The target is a type II toxin-antitoxin system MqsA family antitoxin from Bacillota.

Target sequence: MDCFLCKGKLTESTTTYVADLGNIIVIVKNVPCHKCIQCGEESFSGTVVAQLERIVDQLRSTLTEIAVVNYDNRAA

Starting nanobody, numbered sequentially rather than by an antibody scheme: QVQLVESGGGLVQAGGSLRLSCAASGFTLSFYNVAWFRRAPGKEREFVAYIDIDTSDTEYTDSVKGRFTISRDHAKNTVSLQMNSLRPEDTAVYYCAKDRDYDYDDENYWGQGTRVTVSA

The two are predicted to dock like this:
């Protein structure tokens, strides 16, 4: 699988996902990703996207203004 | 279903502005890198603008730098392209695309897009 824009090779890495959803800021640390060795762009696999969707959905229902979680503690 | 839908196109005079929107339904767009492409009559699709998943990295084709700004709205699940100082050369159908979809050669991959016409 090649980089979306530059078609460079991808390597395995981790990144921090951050989203301001309006009523809550969500921060998910140590999210597995692929990183392009040529341009440095990062992407998530389909499995990771599915897990991020579950994590974010759970956090939307909390009554807090900011949530900081680790992907590994939620990957089940 | 899972869809990206472009909107915000129209007819505008040179020097004017338009704001295009790329709205995702059925999935969370901020998990994907997003790019805008455009296709002028009789030409191939060309890259316009890009925003990565951490929102700090953007790229633009040279002809639009300083005039176009790509941004995300996580709450609305959209990516936008603010187009200022429009020129007749910007006339095209504009398309948004997300990463992990590498079937750019299949015309069915590309939706209808949103048409931008810039009159002199």
């Amino acid at each position: 699988m090649d980089c979306f824009l530059c078609k460079g090779k991808l390597t395995e890495s981790t990144t921090t996902y951050v989203a301001d959803l309006g009523n809550i800021i969500v921060i998910v640390k140590n999210v597995p990703c692929h990183k392009c060795i040529q341009c440095g762009e990062e992407s998530f696999s389909g499995t990771v996207v599915a897990q991020l969707e579950r994590i974010v959905d759970q956090l939307r229902s909390t009554l807090t203004e900011i949530a900081v979680v680790n992907y590994d503690n939620r990957a089940a | 279903q899972v869809q990206l839908v472009e909107s915000g196109g129209g007819l505008v005079q040179a020097g004017g502005s338009l704001r295009l929107s790329c709205a995702a339904s059925g999935f969370t767009l901020s998990f994907y890198n997003v790019a805008w492409f455009r296709r002028a009559p009789g030409k191939e699709r060309e890259f316009v603008a890009y925003i990565d998943i951490d929102t700090s990295d953007t790229e633009y084709t040279d002809s639009v730098k300083g005039r176009f700004t790509i941004s995300r709205d996580h709450a609305k699940n959209t990516v936008s392209l603010q187009m200022n100082s429009l020129r007749p050369e910007d006339t095209a159908v504009y398309y948004c695309a997300k990463d992990r979809d590498y079937d750019y050669d299949d015309e069915n991959y590309w939706g209808q897009g949103t048409r931008v016409t810039v009159s002199a």

All structures and binding outcomes here are computed predictions, and none comes from an experiment.

## Round 1: D54S

D54S, in the binder's CDR2, is predicted to be harmless but no help. Asp54 sits near the target's Glu42, another negative charge, while serine makes no lasting contact. Removing a like charge might seem an easy gain, but this pair apparently costs little, perhaps because water screens it. The starting design remains the current lead.

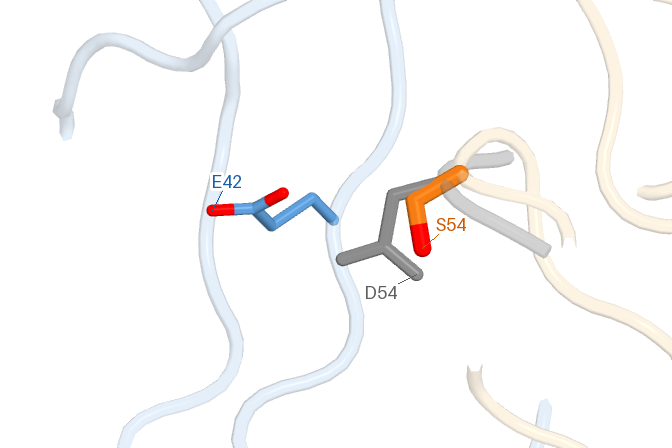
D54S beside target Glu42, with the old side chain in gray, the new one in orange and the target in blue. The close-ups each come from a single predicted structure, whose polar contacts are dashed; some don't hold up in repeat predictions, and the text doesn't count them.

## Round 2: Y104G

With Y104G in CDR3, the design comes out about level with the current lead. Neither tyrosine nor glycine holds a steady contact here. Elsewhere, binder Asp52 settles against target Glu41 and hydrogen-bonds to the backbone of target Glu42, and binder Asp101 meets target Ser45. These additions bring no net predicted benefit, and the edit is not kept.

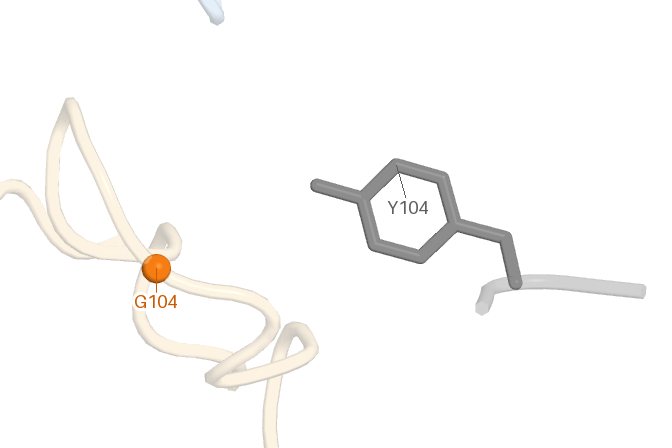
Y104G, with the old binder laid onto the new pose and no target residue near enough to draw.

## Round 3: Y104V

Y104V, at the same CDR3 position, is expected to hurt. The tyrosine has no steady target contact to lose, yet the valine variant cannot be placed on the target with confidence, so contacts do not explain the result. Since glycine is tolerated, the missing ring is an unlikely cause. Valine branches right next to the backbone and may distort the loop. Tyr104 stays.

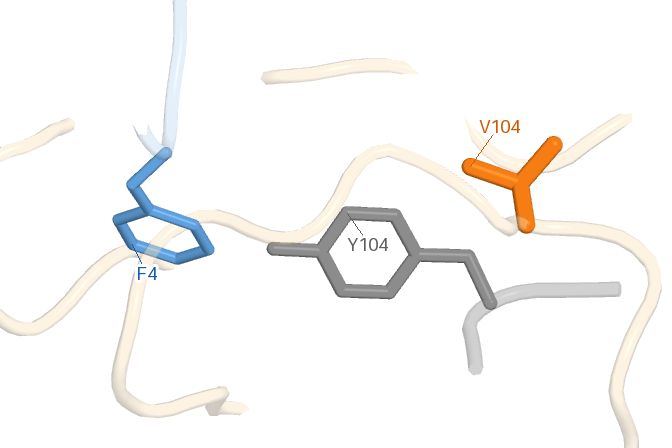
Y104V laid onto the earlier design's pose, with target Phe4.

## Round 4: D52S

The CDR2 edit D52S comes out ahead in the prediction. Asp52 holds a negative charge close to target Glu41, whereas the small, neutral serine only grazes that residue. Binder Asp57 now rests against Glu41, binder Glu59 reaches target Leu5, and the backbone of binder Thr28 hydrogen-bonds to target Glu53. Binder Ile53 gives up its contact with target Glu42.

Relief of repulsion is the likely reason for the gain, and the contrast with round 1 suggests that the cost of a like charge depends on where it sits. This variant becomes the current lead.

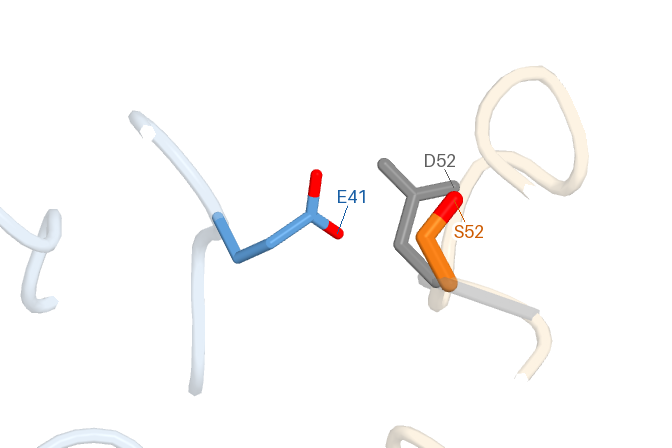
D52S next to target Glu41.

## Round 5: S52H

S52H makes the modelled interaction much weaker. Where serine lightly brushes target Glu41, histidine leaves the binder without a reliable placement. Its ring is probably too bulky for the space between CDR2 and this target strand, which accommodates both serine and aspartate. Ser52 is retained.

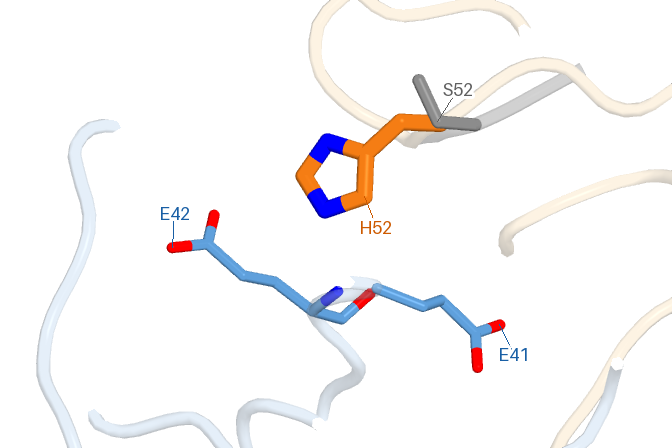
S52H with target Glu41 and Glu42.

## Round 6: I53L

I53L, one step along CDR2, leaves the prediction essentially unchanged. Leucine lies against target Phe44 as isoleucine does, so this aromatic surface seems to accept either hydrophobic shape. Binder Arg100 gains a hydrogen bond to the backbone of target Asp2, while binder Thr28 loses its hydrogen bonds to target Glu53. The current lead keeps Ile53.

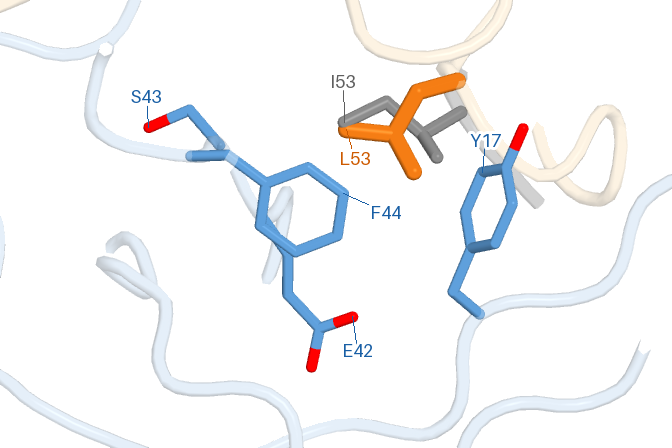
I53L among target Tyr17, Glu42, Ser43 and Phe44.

## Round 7: Y104F

The CDR3 edit Y104F is expected neither to help nor to hurt. In the current lead, Tyr104 leans on target Gly46, and phenylalanine, which lacks only the hydroxyl, has no persistent contact. That contact therefore seems to be worth little. Of the replacements tried here, only valine falls behind, which fits an effect on loop shape. The edit is not carried forward.

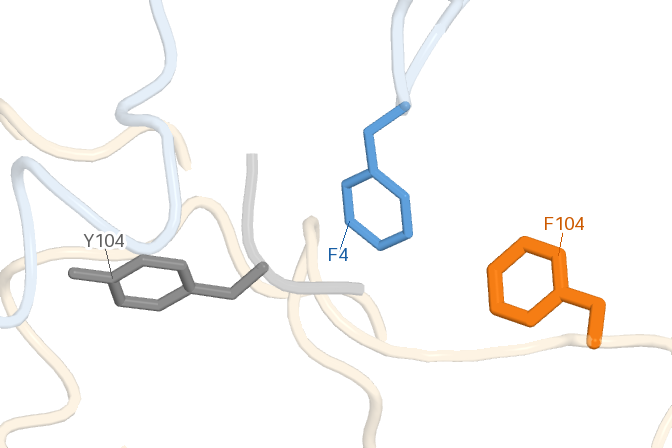
Y104F near target Phe4, with the old binder laid onto the new pose.

## Round 8: F31V

With F31V in CDR1, the nanobody is predicted to bind far worse. Phe31 nestles among target Tyr17, on a strand, and Val49, Leu52, Glu53 and Val56, on a helix. With valine, the prediction no longer settles on a trustworthy complex. Valine is also hydrophobic, but it is probably too short to fill this largely nonpolar pocket as the ring does. Phe31 stays.

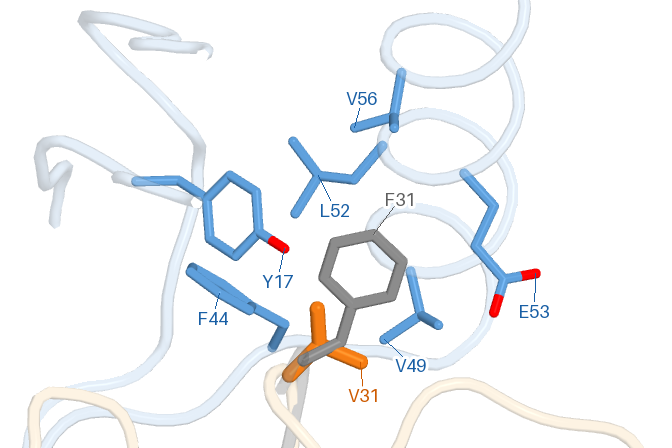
F31V surrounded by target Tyr17, Phe44, Val49, Leu52, Glu53 and Val56.

## Round 9: F27H

F27H, also in CDR1, is predicted to be helpful. Phe27 only skims target Glu53, while histidine forms a hydrogen bond with it. A ring that can donate a hydrogen bond plausibly suits a carboxylate better than a purely nonpolar one. The gain comes even though binder Thr28 loses its hydrogen bonds to Glu53 and binder Ser30 loses its bond to target Tyr17. The current lead now carries D52S and F27H.

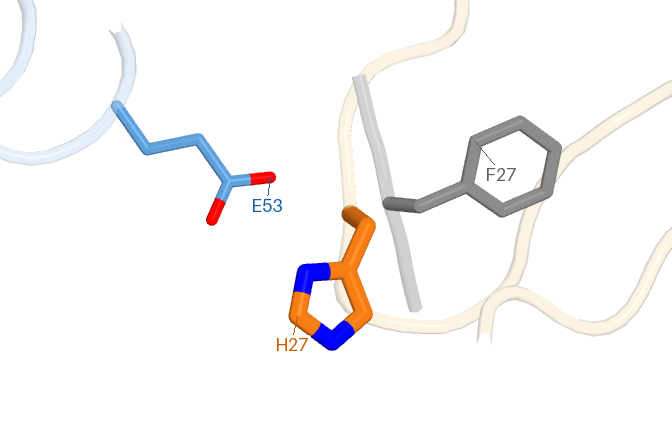
F27H beside target Glu53.

## Round 10: K98L

K98L, at the base of CDR3, comes out behind in the prediction. Lys98 makes only glancing contact with target Phe4, and leucine makes none that lasts. Binder Asn33 also loses its packing against Phe4. The lysine may help position neighbouring binder residues around that ring, a job that extra hydrophobicity would not replace. The edit is dropped.

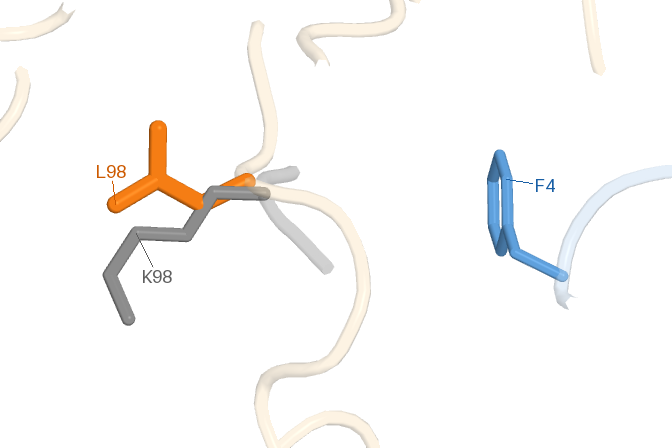
K98L with target Phe4.

## Round 11: Y32S

The CDR1 edit Y32S is expected to hurt a great deal. Tyr32 lies against Val49 on the target's helix, and serine has no steady hold on the target. Binder Glu59 also leaves target Leu5. Binder Arg100 gains a salt bridge to target Asp2 and a hydrogen bond to its backbone, and binder Asp101 meets target Gly46, but these do not compensate. Covering Val49 with a large side chain appears to matter more, and Tyr32 is kept.

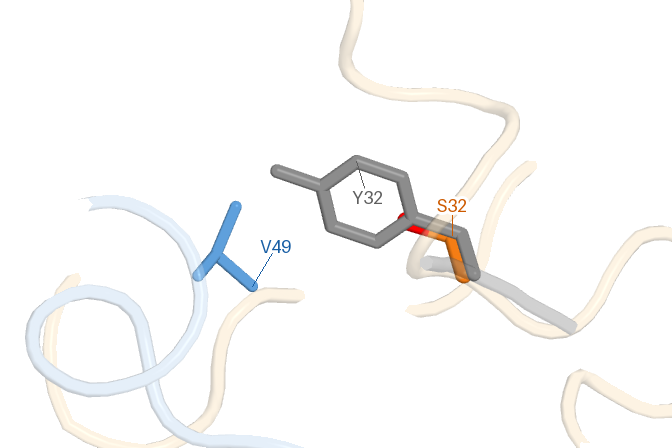
Y32S next to target Val49.

## Round 12: A35L

The modelled interaction gets weaker with A35L, at the end of CDR1. The methyl group of Ala35 sits against target Phe4, and leucine, despite its greater reach, loses that contact. There is probably room for only a small side chain here, so a larger one has to turn away or crowd its neighbours. Ala35 remains.

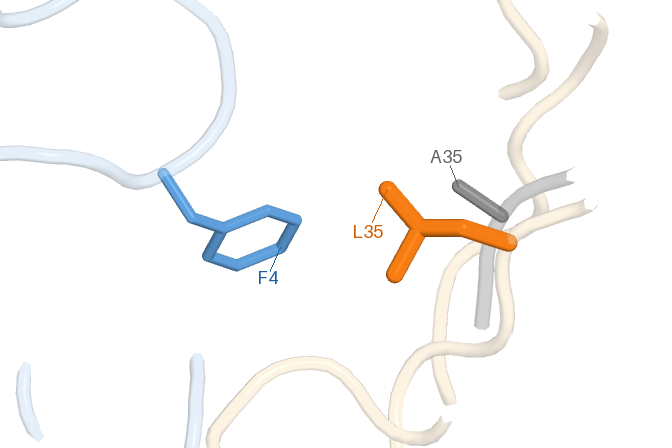
A35L beside target Phe4.

## Round 13: Y32N

Y32N puts the design far behind the current lead in the prediction. Like serine at this CDR1 position, asparagine fails to keep the contact with target Val49. Binder Arg100 again forms a salt bridge with target Asp2, binder Asp101 meets target Gly46, and binder Tyr102 touches target Met1. Both smaller polar replacements fare badly despite new CDR3 contacts, which supports the inference that the tyrosine's packing is important. The edit is set aside.

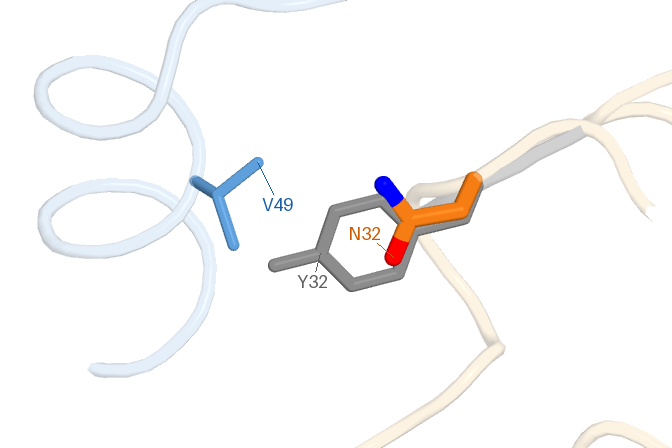
Y32N with target Val49.

## Round 14: I53P

I53P, in CDR2, is predicted to be very harmful. Proline touches target Tyr17 and Phe44 just as isoleucine does, so its own contacts do not explain the drop. Binder Asp57 comes away from target Glu41, while binder Arg100 gains a salt bridge and a backbone hydrogen bond with target Asp2, and binder Tyr102 meets target Met1. Because leucine is tolerated, the likely cause is proline's constrained backbone and missing amide hydrogen, which could strain the loop. Ile53 stays.

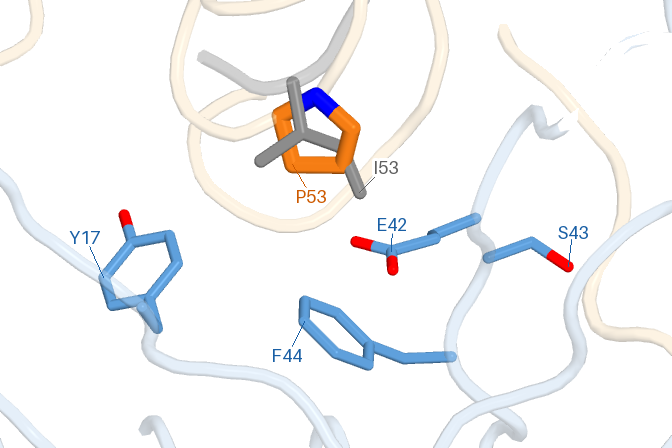
I53P among target Tyr17, Glu42, Ser43 and Phe44.

## Round 15: S30G

With S30G in CDR1, the nanobody is predicted to bind better. Serine and glycine both only brush target Tyr17, but nearby binder Thr28 regains its side-chain and backbone hydrogen bonds to target Glu53. Glycine allows backbone angles that other residues resist, and may let the loop settle against the helix. Those bonds may not be the whole reason, since rounds 6 and 9 lose them without a net penalty. S30G joins D52S and F27H in the current lead.

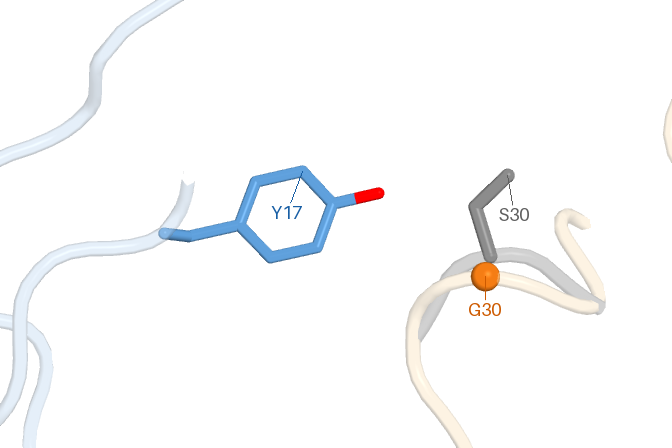
S30G near target Tyr17.

## Round 16: F31D

F31D comes out far behind in the prediction. The CDR1 ring that lies among target Tyr17, Val49, Leu52, Glu53 and Val56 gives way to a short acid, and no dependable binding pose emerges. Aspartate would bring a charge into a mostly nonpolar pocket, next to the like charge of Glu53. Since neutral valine also fares badly, losing the ring may be enough to explain the result. The current lead is unchanged.

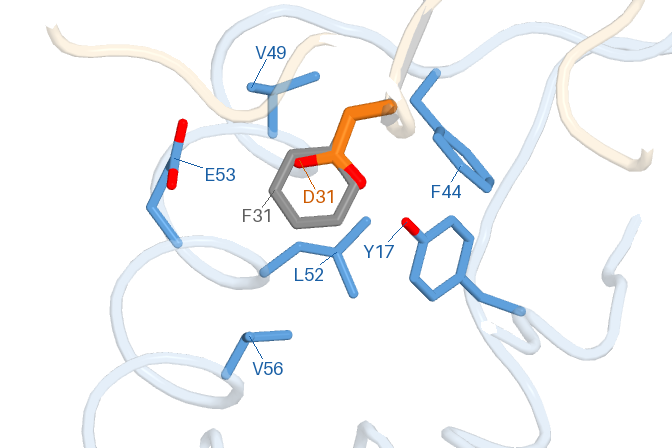
F31D laid onto the earlier design's pose, with target Tyr17, Phe44, Val49, Leu52, Glu53 and Val56.

## The final design and what the target wants

The best design of the series carries F27H, S30G and D52S, and is predicted to bind far better than the start.

Final sequence: QVQLVESGGGLVQAGGSLRLSCAASGHTLGFYNVAWFRRAPGKEREFVAYISIDTSDTEYTDSVKGRFTISRDHAKNTVSLQMNSLRPEDTAVYYCAKDRDYDYDDENYWGQGTRVTVSA

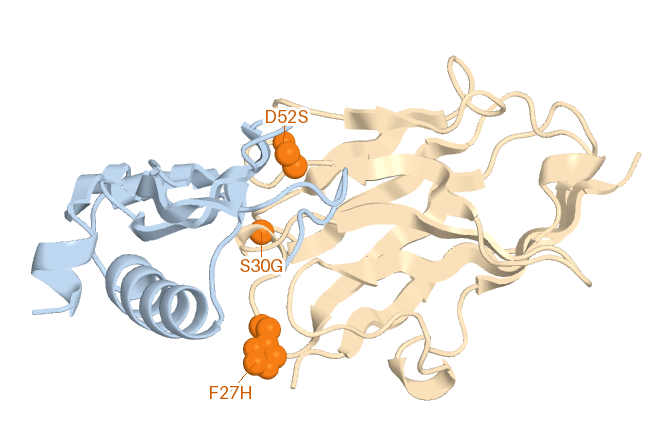
The whole final complex, with the target in pale blue, the binder in pale orange and the side chains that differ from the start (F27H, S30G and D52S) as orange spheres.

The predictions favor large aromatic side chains at binder positions 31 and 32, with Phe31 filling the pocket between the target's Tyr17 and its helix, and Tyr32 covering target Val49. Nearby, they prefer histidine to phenylalanine at 27 and glycine to serine at 30. In the final complex, binder Thr28 supplies the hydrogen bonds to target Glu53, and the His27 bond seen in round 9 is not among the steady contacts.

In CDR2, the predictions favor a small, neutral residue at 52, facing target Glu41, and isoleucine or leucine at 53, against target Phe44. Binder Tyr50 hydrogen-bonds to Glu41 and lies against target Phe4 and Leu5. Phe4 is also surrounded by binder Asn33, Ala35, Asp99, Tyr102 and Tyr104, and in this region both Ala35 and Lys98 are preferred to leucine.

Other contacts in the final complex are untested by any edit. Binder Arg100 hydrogen-bonds to target His34, Ser43 and the Phe44 backbone, and the binder's framework residues His74 and Ala75 touch target Ala19 and Leu21. Binder Asp57 still holds a like charge near target Glu41.

Binder position 54 tolerates serine and position 104 tolerates glycine or phenylalanine, with no predicted gain. The predictions argue against small replacements at 31 or 32, an acid or a bulky ring at 52, proline at 53, leucine at 35 or 98, and valine at 104.